The surface that this binder covers is made of a short stretch of helix, the long loop that follows it and the start of a strand, offering a mix of nonpolar side chains and exposed backbone. It belongs to a DUF4286 family protein from Alphaproteobacteria, and the design is an 88-residue minibinder.

Target sequence: MAEYKLLVLSNPVDGQDEEFNHWYDTVHLPDVLAVDGVVGAERFRLLSGDRWRYLAIYSLECDDPASVEAELMARAGTERMQMSAAFNLSDFFMGSAQSLAPYRPA

Starting binder sequence: GELSEEEEEFIEIIAEEVPEFSKEELLELLKEKSAEEINERIQELAEEGKERLAFALFRILMMKRGGRVAFETADGKVFSREFPPQNQ

Co-folded model of the target and the binder:
Amino acid sequence: MAEYKLLVLSNPVDGQDEEFNHWYDTVHLPDVLAVDGVVGAERFRLLSGDRWRYLAIYSLECDDPASVEAELMARAGTERMQMSAAFNLSDFFMGSAQSLAPYRPA
Amino acid sequence: GELSEEEEEFIEIIAEEVPEFSKEELLELLKEKSAEEINERIQELAEEGKERLAFALFRILMMKRGGRVAFETADGKVFSREFPPQNQ
Repeated sequence: MAEYKLLVLSNPVDGQDEEFNHWYDTVHLPDVLAVDGVVGAERFRLLSGDRWRYLAIYSLECDDPASVEAELMARAGTERMQMSAAFNLSDFFMGSAQSLAPYRPA
Repeated sequence: GELSEEEEEFIEIIAEEVPEFSKEELLELLKEKSAEEINERIQELAEEGKERLAFALFRILMMKRGGRVAFETADGKVFSREFPPQNQ
């Protein structure tokens, strides 16, 4: 079992930021955290660039992050993980990452 | 004809989950429509509040442009495939 991060960059449908964020925080995050191996989440609003407006970083503890991604994709759009019409399904990125070397100043 | 075994399997699952789309309609979307055309339909369905249908087409889009498509069986097991891009 190892530690990974799962990154989701996304956009709301234009003009629907409020609905997008409310659903994300109250419905979506609990549903994502219900997936085995997802142990934490933090959301961010991007302050630069114009490709994506929001980032979610999930902390994973699992053997295989591809299995966590598969579970998320299998649940999305079902009653176990109801999606919002405010989430732009055609414009997002999801990918997992392994830490190479944490760096902290001495 | 041009349908891989994996594509046929996933089209069948989608058609069973979302009977509003026939297998023939899903095959036409996958084989005959561009990614842009599918994306436009996804946006239309989402605006109409038809999330389940929009997500069915999202899976077709992933099969076409390349990406992971996954389904969960009733006993909680997950079938998952990574599809290569068919075209840009």

All structures and outcomes here are computational predictions, not measurements. Each trial makes substitutions in the template, the best binder so far, beginning with the starting design.

Trial 1 makes Ala54→Gly, Arg59→Lys and Ser80→Lys. Arg59, on binder helix 4, hydrogen-bonds to the backbone of target Ala74, while Ala54 and Ser80 only graze target Leu89 and Ala70, respectively. This variant is predicted to be a far weaker binder than the template and is dropped. No reliable complex emerges. Lysine may lack arginine's reach and hydrogen-bonding geometry, though glycine could also loosen the helix.

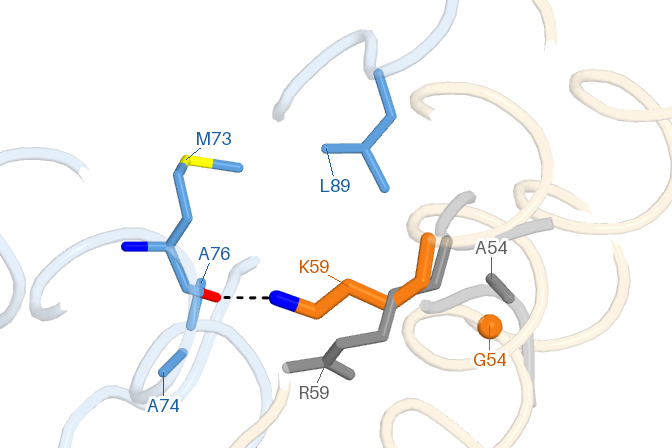
Arg59→Lys and Ala54→Gly, with old side chains gray, new ones orange, and target Met73, Ala74, Ala76 and Leu89 blue. These views use one predicted model apiece and draw its polar contacts as dashes; the text follows the consensus of the predictions, so the two can differ.

Trial 2 combines Ala46→Ser on helix 3 with Arg68→Leu and Phe71→Val on strand 1. Arg68 rests against target Glu69 and Ala70; Ala46 brushes target Ala85, and Phe71 target Ala74. Once these substitutions are made, the predicted interaction is greatly strengthened, and all three enter the template. Leu68 still meets target Glu69, the other two remain marginal, and binder Glu51 loses a hydrogen bond to target Met83 while settling against target Ala85. These contacts do not explain so large a gain.

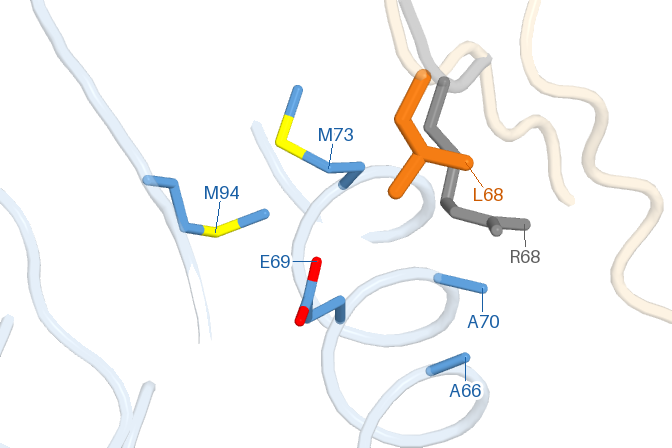
Arg68→Leu beside target Glu69, Ala70, Met73 and Met94.

Trial 3 makes Ser46→Pro and Phe58→Tyr. Ser46 skims target Ala85, and Phe58, on helix 4, lies against target Leu89 and Phe92. With this pair, predicted binding weakens sharply, so the template stands. Tyr58 exchanges target Leu89 for Met73, and Pro46 makes no lasting contact. Proline probably disturbs helix 3, and the tyrosine hydroxyl may be costly to bury among nonpolar groups.

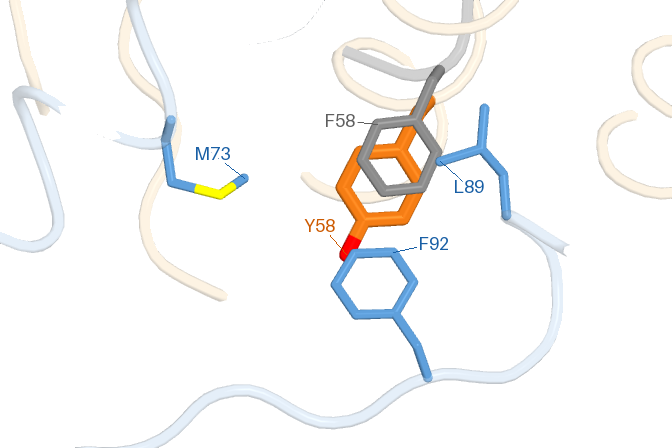
Phe58→Tyr among target Met73, Leu89 and Phe92.

Trial 4 brings Gln43→Tyr, Glu51→Phe and Glu72→Gln. Gln43 grazes target Ser90, and Glu51, on helix 4, lies along target Ser84 and Ala85. Glu72, on strand 1, sits near the like-charged target Glu71 but forms a salt bridge with target Arg80. Introduced together, the substitutions are a major setback for predicted binding and are discarded. The model finds no dependable placement, perhaps because the salt bridge is lost or the new rings crowd the target loop.

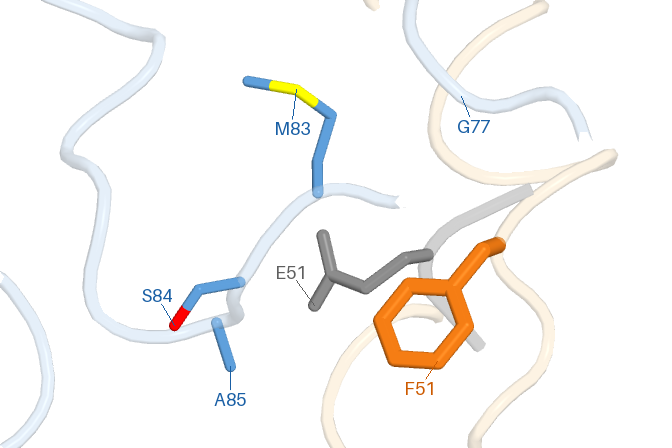
Glu51→Phe beside target Met83, Ser84 and Ala85.

Trial 5 makes Phe55→Asn, Phe58→Leu and Ala70→Glu. Phe55, on helix 4, covers target Ala76, Gly77, Met83 and Leu89, and Phe58 meets target Leu89 and Phe92. Binder Ala70, on strand 1, fits against target Ala70, Met73 and Ala74. The computed consequence for complex formation is a large loss, and the template is kept. No convincing complex forms, plausibly because polar and charged groups now face a largely nonpolar surface that cannot replace their bonds to water.

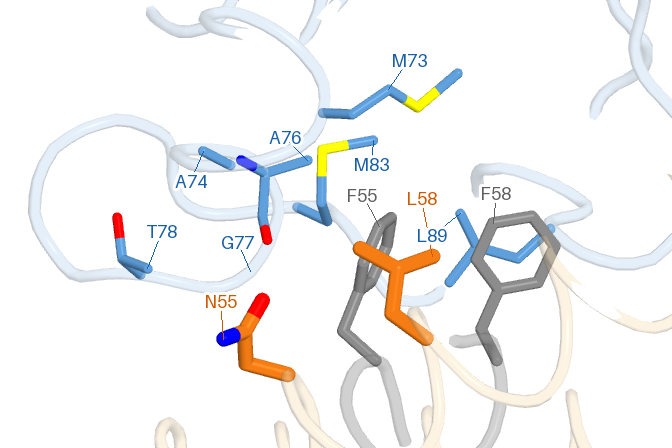
Phe55→Asn and Phe58→Leu near target Met73, Ala76, Gly77, Met83 and Leu89.

Trial 6 pairs Arg52→Gly with Val78→Ile. Arg52, on helix 4, hardly reaches target Gly77, while Val78, on strand 2, leans on target Ala70 and Ala74. The pair appears beneficial to predicted binding and is carried forward. Ile78 now lies against target Glu71 and Ala74, and Gly52 stays peripheral. Isoleucine's extra carbon may fit the target helix better, although neither substitution is tested alone.

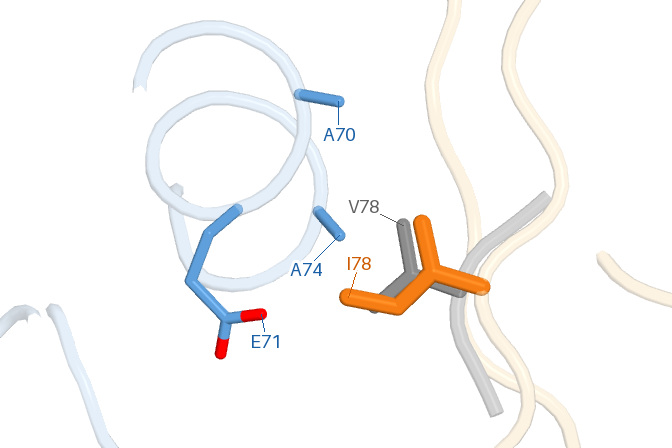
Val78→Ile beside target Ala70, Glu71 and Ala74.

Trial 7 makes Glu17→Val, Glu51→Leu and Arg59→Phe. Glu17, on helix 1, brushes target Thr78, and Glu51 runs along target Met83, Ser84 and Ala85. Arg59 now hydrogen-bonds to the backbone of target Met73, Ala74 and Ala76. The variant is modelled as a far weaker binder than the template and is set aside. Leu51 keeps the glutamate's neighbours, but Val17 loses touch and Phe59 only skims target Met73. A phenyl ring cannot replace those hydrogen bonds, which is the likeliest cause.

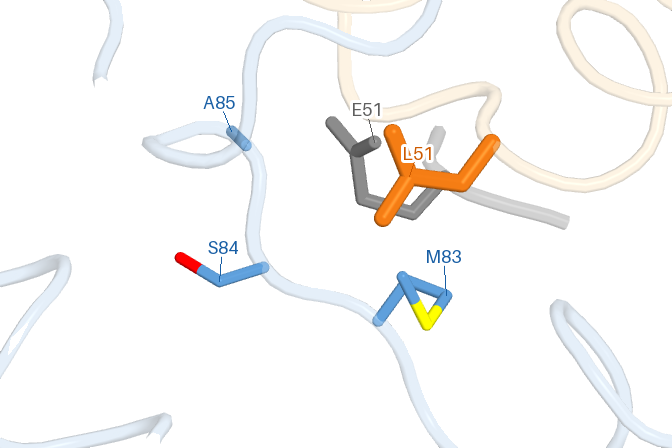
Glu51→Leu alongside target Met83, Ser84 and Ala85.

Trial 8 combines Phe55→His, Arg59→Ile and Glu72→Leu. Phe55 nestles among target Met73, Ala76, Gly77, Met83 and Leu89, Arg59 holds the target backbone, and Glu72 pairs with target Arg80. Once these changes are made, the modelled interaction is undermined, and the template stays. The binder shifts, with His55 hydrogen-bonding to the backbone of target Gly77 and touching target Thr78. Ile59 has no stable partner and Leu72 scarcely any, so the new bond probably fails to repay the lost polar contacts.

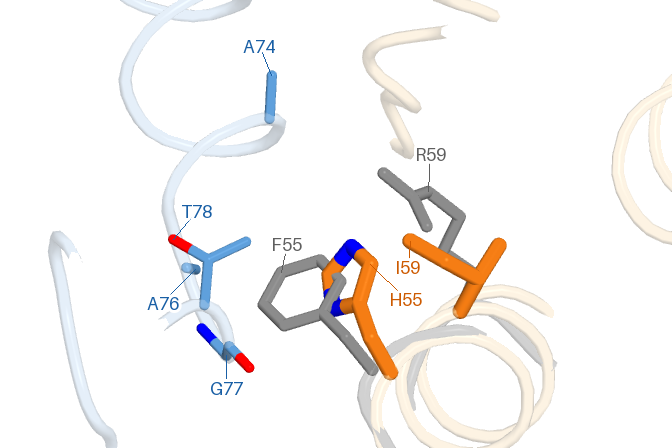
Phe55→His and Arg59→Ile near target Ala74, Ala76, Gly77 and Thr78, with the old binder laid onto the new pose.

Trial 9 makes Glu51→Leu and Phe58→Met. Glu51 follows target Met83 to Ala85, and Phe58 presses on target Leu89 and Phe92. With these two, predicted binding weakens greatly, leaving the template unchanged. Leu51 lets go of target Met83, Met58 trades target Leu89 for Met73, and binder Met62 reaches target Phe92. A looser hold on the target loop may be responsible.

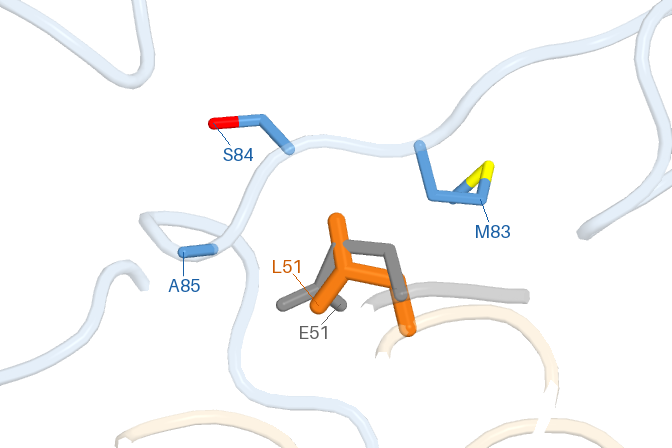
Glu51→Leu facing target Met83, Ser84 and Ala85.

Trial 10 brings Asn39→His, Phe55→Tyr and Arg59→Trp. Asn39, on helix 3, hydrogen-bonds to target Ser90, Phe55 occupies the patch around target Met83, and Arg59 bonds to the backbone around target Ala74. In this binder, the set is a severe setback for predicted binding and is not kept. No trustworthy arrangement is found. All three side chains grow bulkier, so crowding may compound the loss of arginine's hydrogen bonds.

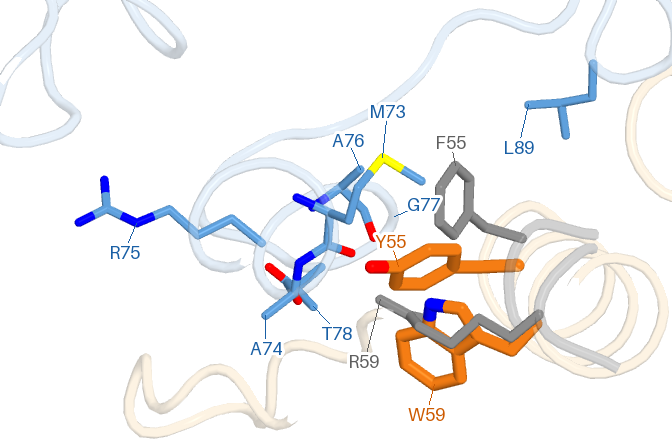
Phe55→Tyr and Arg59→Trp near target Met73 to Thr78 and Leu89, with the variant laid onto the template's pose.

Trial 11 makes Glu51→Lys, Ala54→Val and Phe55→Arg, all on helix 4. Glu51 borders target Met83 to Ala85, Ala54 grazes target Leu89, and Phe55 covers the nonpolar patch that includes target Met83 and Leu89. For complex formation, the predicted result is a heavy loss, and the template stands. The binder cannot be placed with confidence. Burying arginine's charge where the phenyl ring sat is a likely penalty.

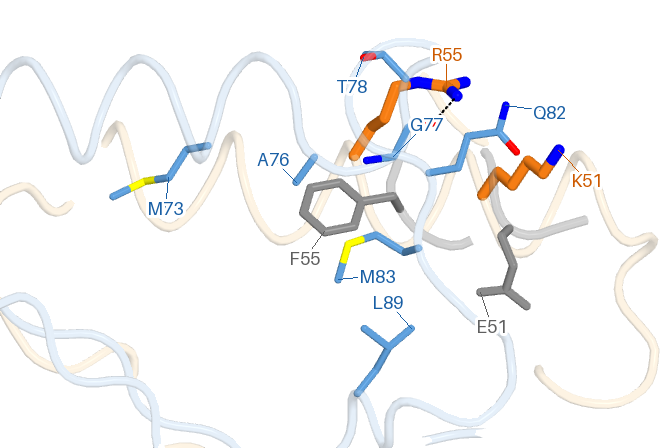
Phe55→Arg and Glu51→Lys near target Met73, Gly77, Gln82, Met83 and Leu89.

Trial 12 pairs Ala54→Lys with Ser80→Ala. Ala54 lightly touches target Leu89, as Ser80, on strand 2, does target Ala70. The pair appears roughly inconsequential for predicted binding and is not adopted. Lys54 finds no steady partner and Ala80 stays marginal, yet the binder shifts, gaining contacts such as Phe55 with target Thr78 and losing others, including the bond from Asn39 to target Ser90. These changes may about cancel.

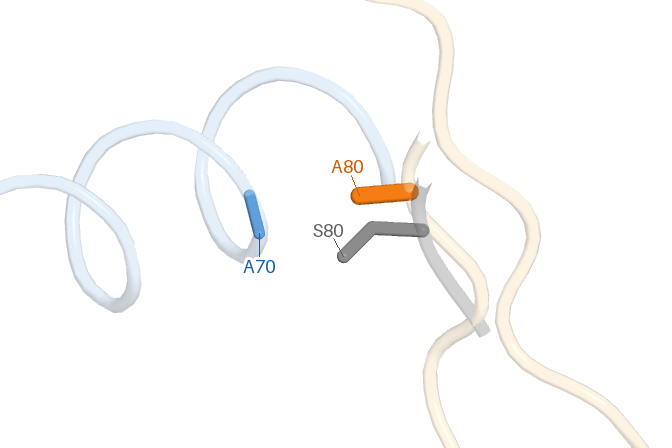
Ser80→Ala opposite target Ala70.

Trial 13 makes Arg59→Gly and Val71→Ile. Arg59 bonds to the backbone of target Met73, Ala74 and Ala76, whereas Val71 merely brushes target Ala74. This variant is expected to bind far more weakly than the template and is dropped. It yields no reliable complex. Glycine removes the hydrogen-bonding side chain and favors helices poorly, making it the likelier cause.

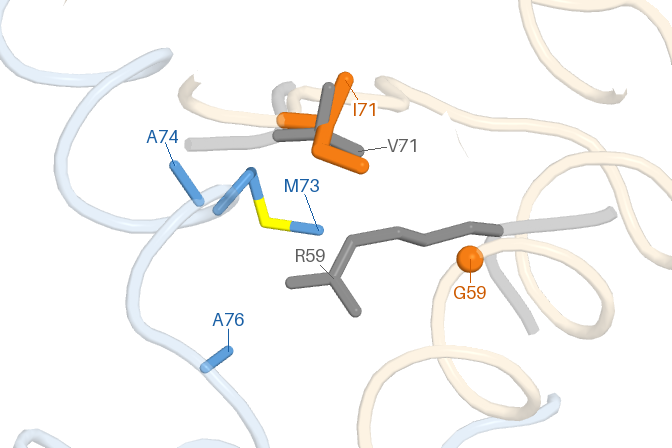
Arg59→Gly and Val71→Ile beside target Met73, Ala74 and Ala76.

Trial 14 combines Asn39→Ala, Ala56→Gly and Arg59→His. Asn39 bonds to target Ser90 and Arg59 to the backbone around target Ala74, while Ala56 has no regular target contact. Once the three are in place, the computed interaction is badly undermined, and the template is retained. Ala39 only skims target Ser90, neither Gly56 nor His59 engages the target, and the binder slides. Losing hydrogen bonds at separate sites probably lets it drift.

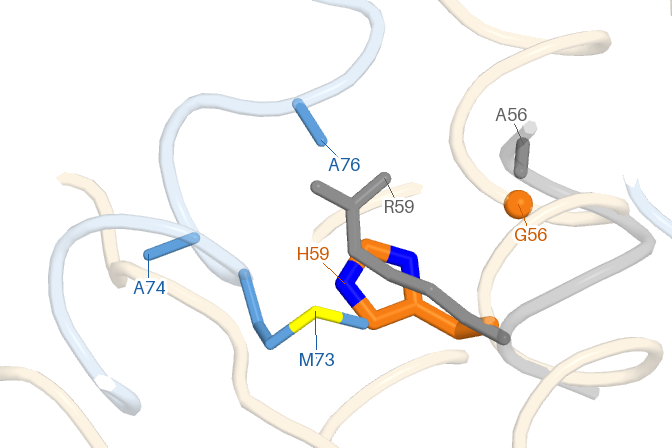
Arg59→His and Ala56→Gly near target Met73, Ala74 and Ala76.

Trial 15 makes Glu51→Leu, Phe55→Val and Phe58→Met. Glu51 lines target Met83 to Ala85, Phe55 contacts target Met73, Ala76, Gly77, Met83 and Leu89, and Phe58 meets target Leu89 and Phe92. With this trio, predicted binding improves, and the variant becomes the template. Leu51 holds target Met83 and Ser84, Met58 keeps the old ring's partners, and Val55 gives up only target Met73, which binder Met62 now covers. Phe55→Val is the sole difference from trial 9, so it accounts for the turnaround in this background. The smaller side chain may give its neighbours room to settle onto the target loop.

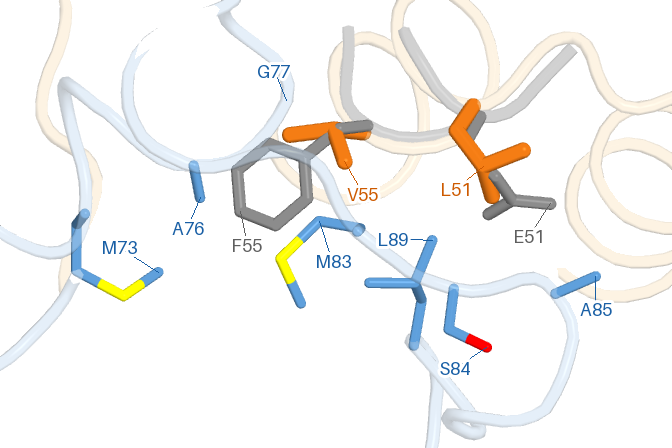
Phe55→Val and Glu51→Leu among target Ala76, Gly77, Met83, Ser84 and Leu89.

Trial 16 brings Asn39→His, Ser46→Phe and Ala70→Tyr. Asn39 bonds to target Ser90, Ser46 grazes target Ala85 and Leu89, and binder Ala70 sits snugly against target Ala70, Met73 and Ala74. Introduced into the template, these are a large setback for predicted binding and are discarded. No credible complex results. Tyrosine may be too large for the gap between binder strand and target helix, though the other substitutions could contribute.

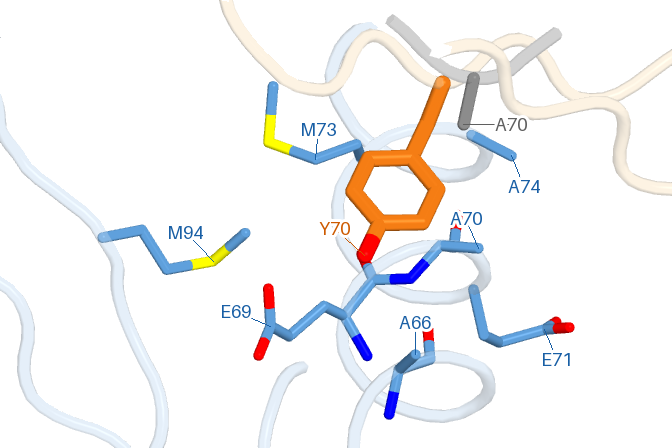
Ala70→Tyr near target Ala70, Met73 and Ala74, with the variant laid onto the template's pose.

The best design overall comes from trial 15 and is predicted to bind far better than the start, with a confidently modelled interface. It carries Ala46→Ser, Glu51→Leu, Arg52→Gly, Phe55→Val, Phe58→Met, Arg68→Leu, Phe71→Val and Val78→Ile.

Final binder sequence: GELSEEEEEFIEIIAEEVPEFSKEELLELLKEKSAEEINERIQELSEEGKLGLAVALMRILMMKRGGLVAVETADGKIFSREFPPQNQ

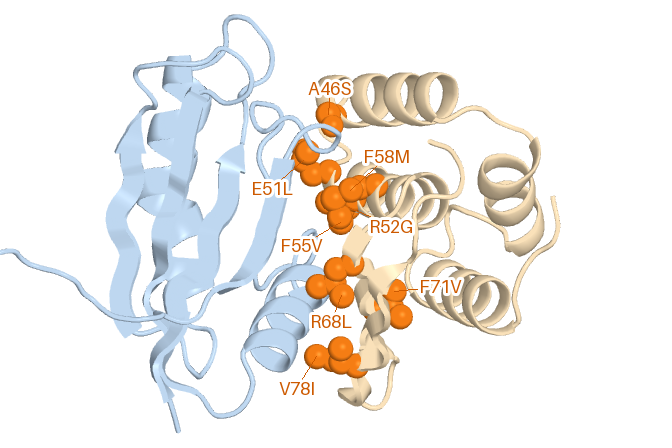
The final complex, with the target pale blue, the binder pale orange and side chains that differ from the start as orange spheres.

Against this target, the predictions favor a nonpolar face on binder helix 4, with Leu51, Val55, Met58 and Met62 spread over target Met73, Met83, Leu89 and Phe92. Size matters in combination, since Leu51 and Met58 do well beside Val55 and poorly beside Phe55. They also favor Arg59 for bonding to the target backbone: every variant replacing it fares worse, although each has other changes too. Against the target helix, they prefer a small binder Ala70 flanked by the aliphatic Leu68 and Ile78, while binder Asn39 and Glu72 keep their polar links to target Ser90 and Arg80. The choices to avoid, all inferred from grouped substitutions, are polar or charged groups at binder position 55, bulk or charge at 70, and proline or a large ring at 46.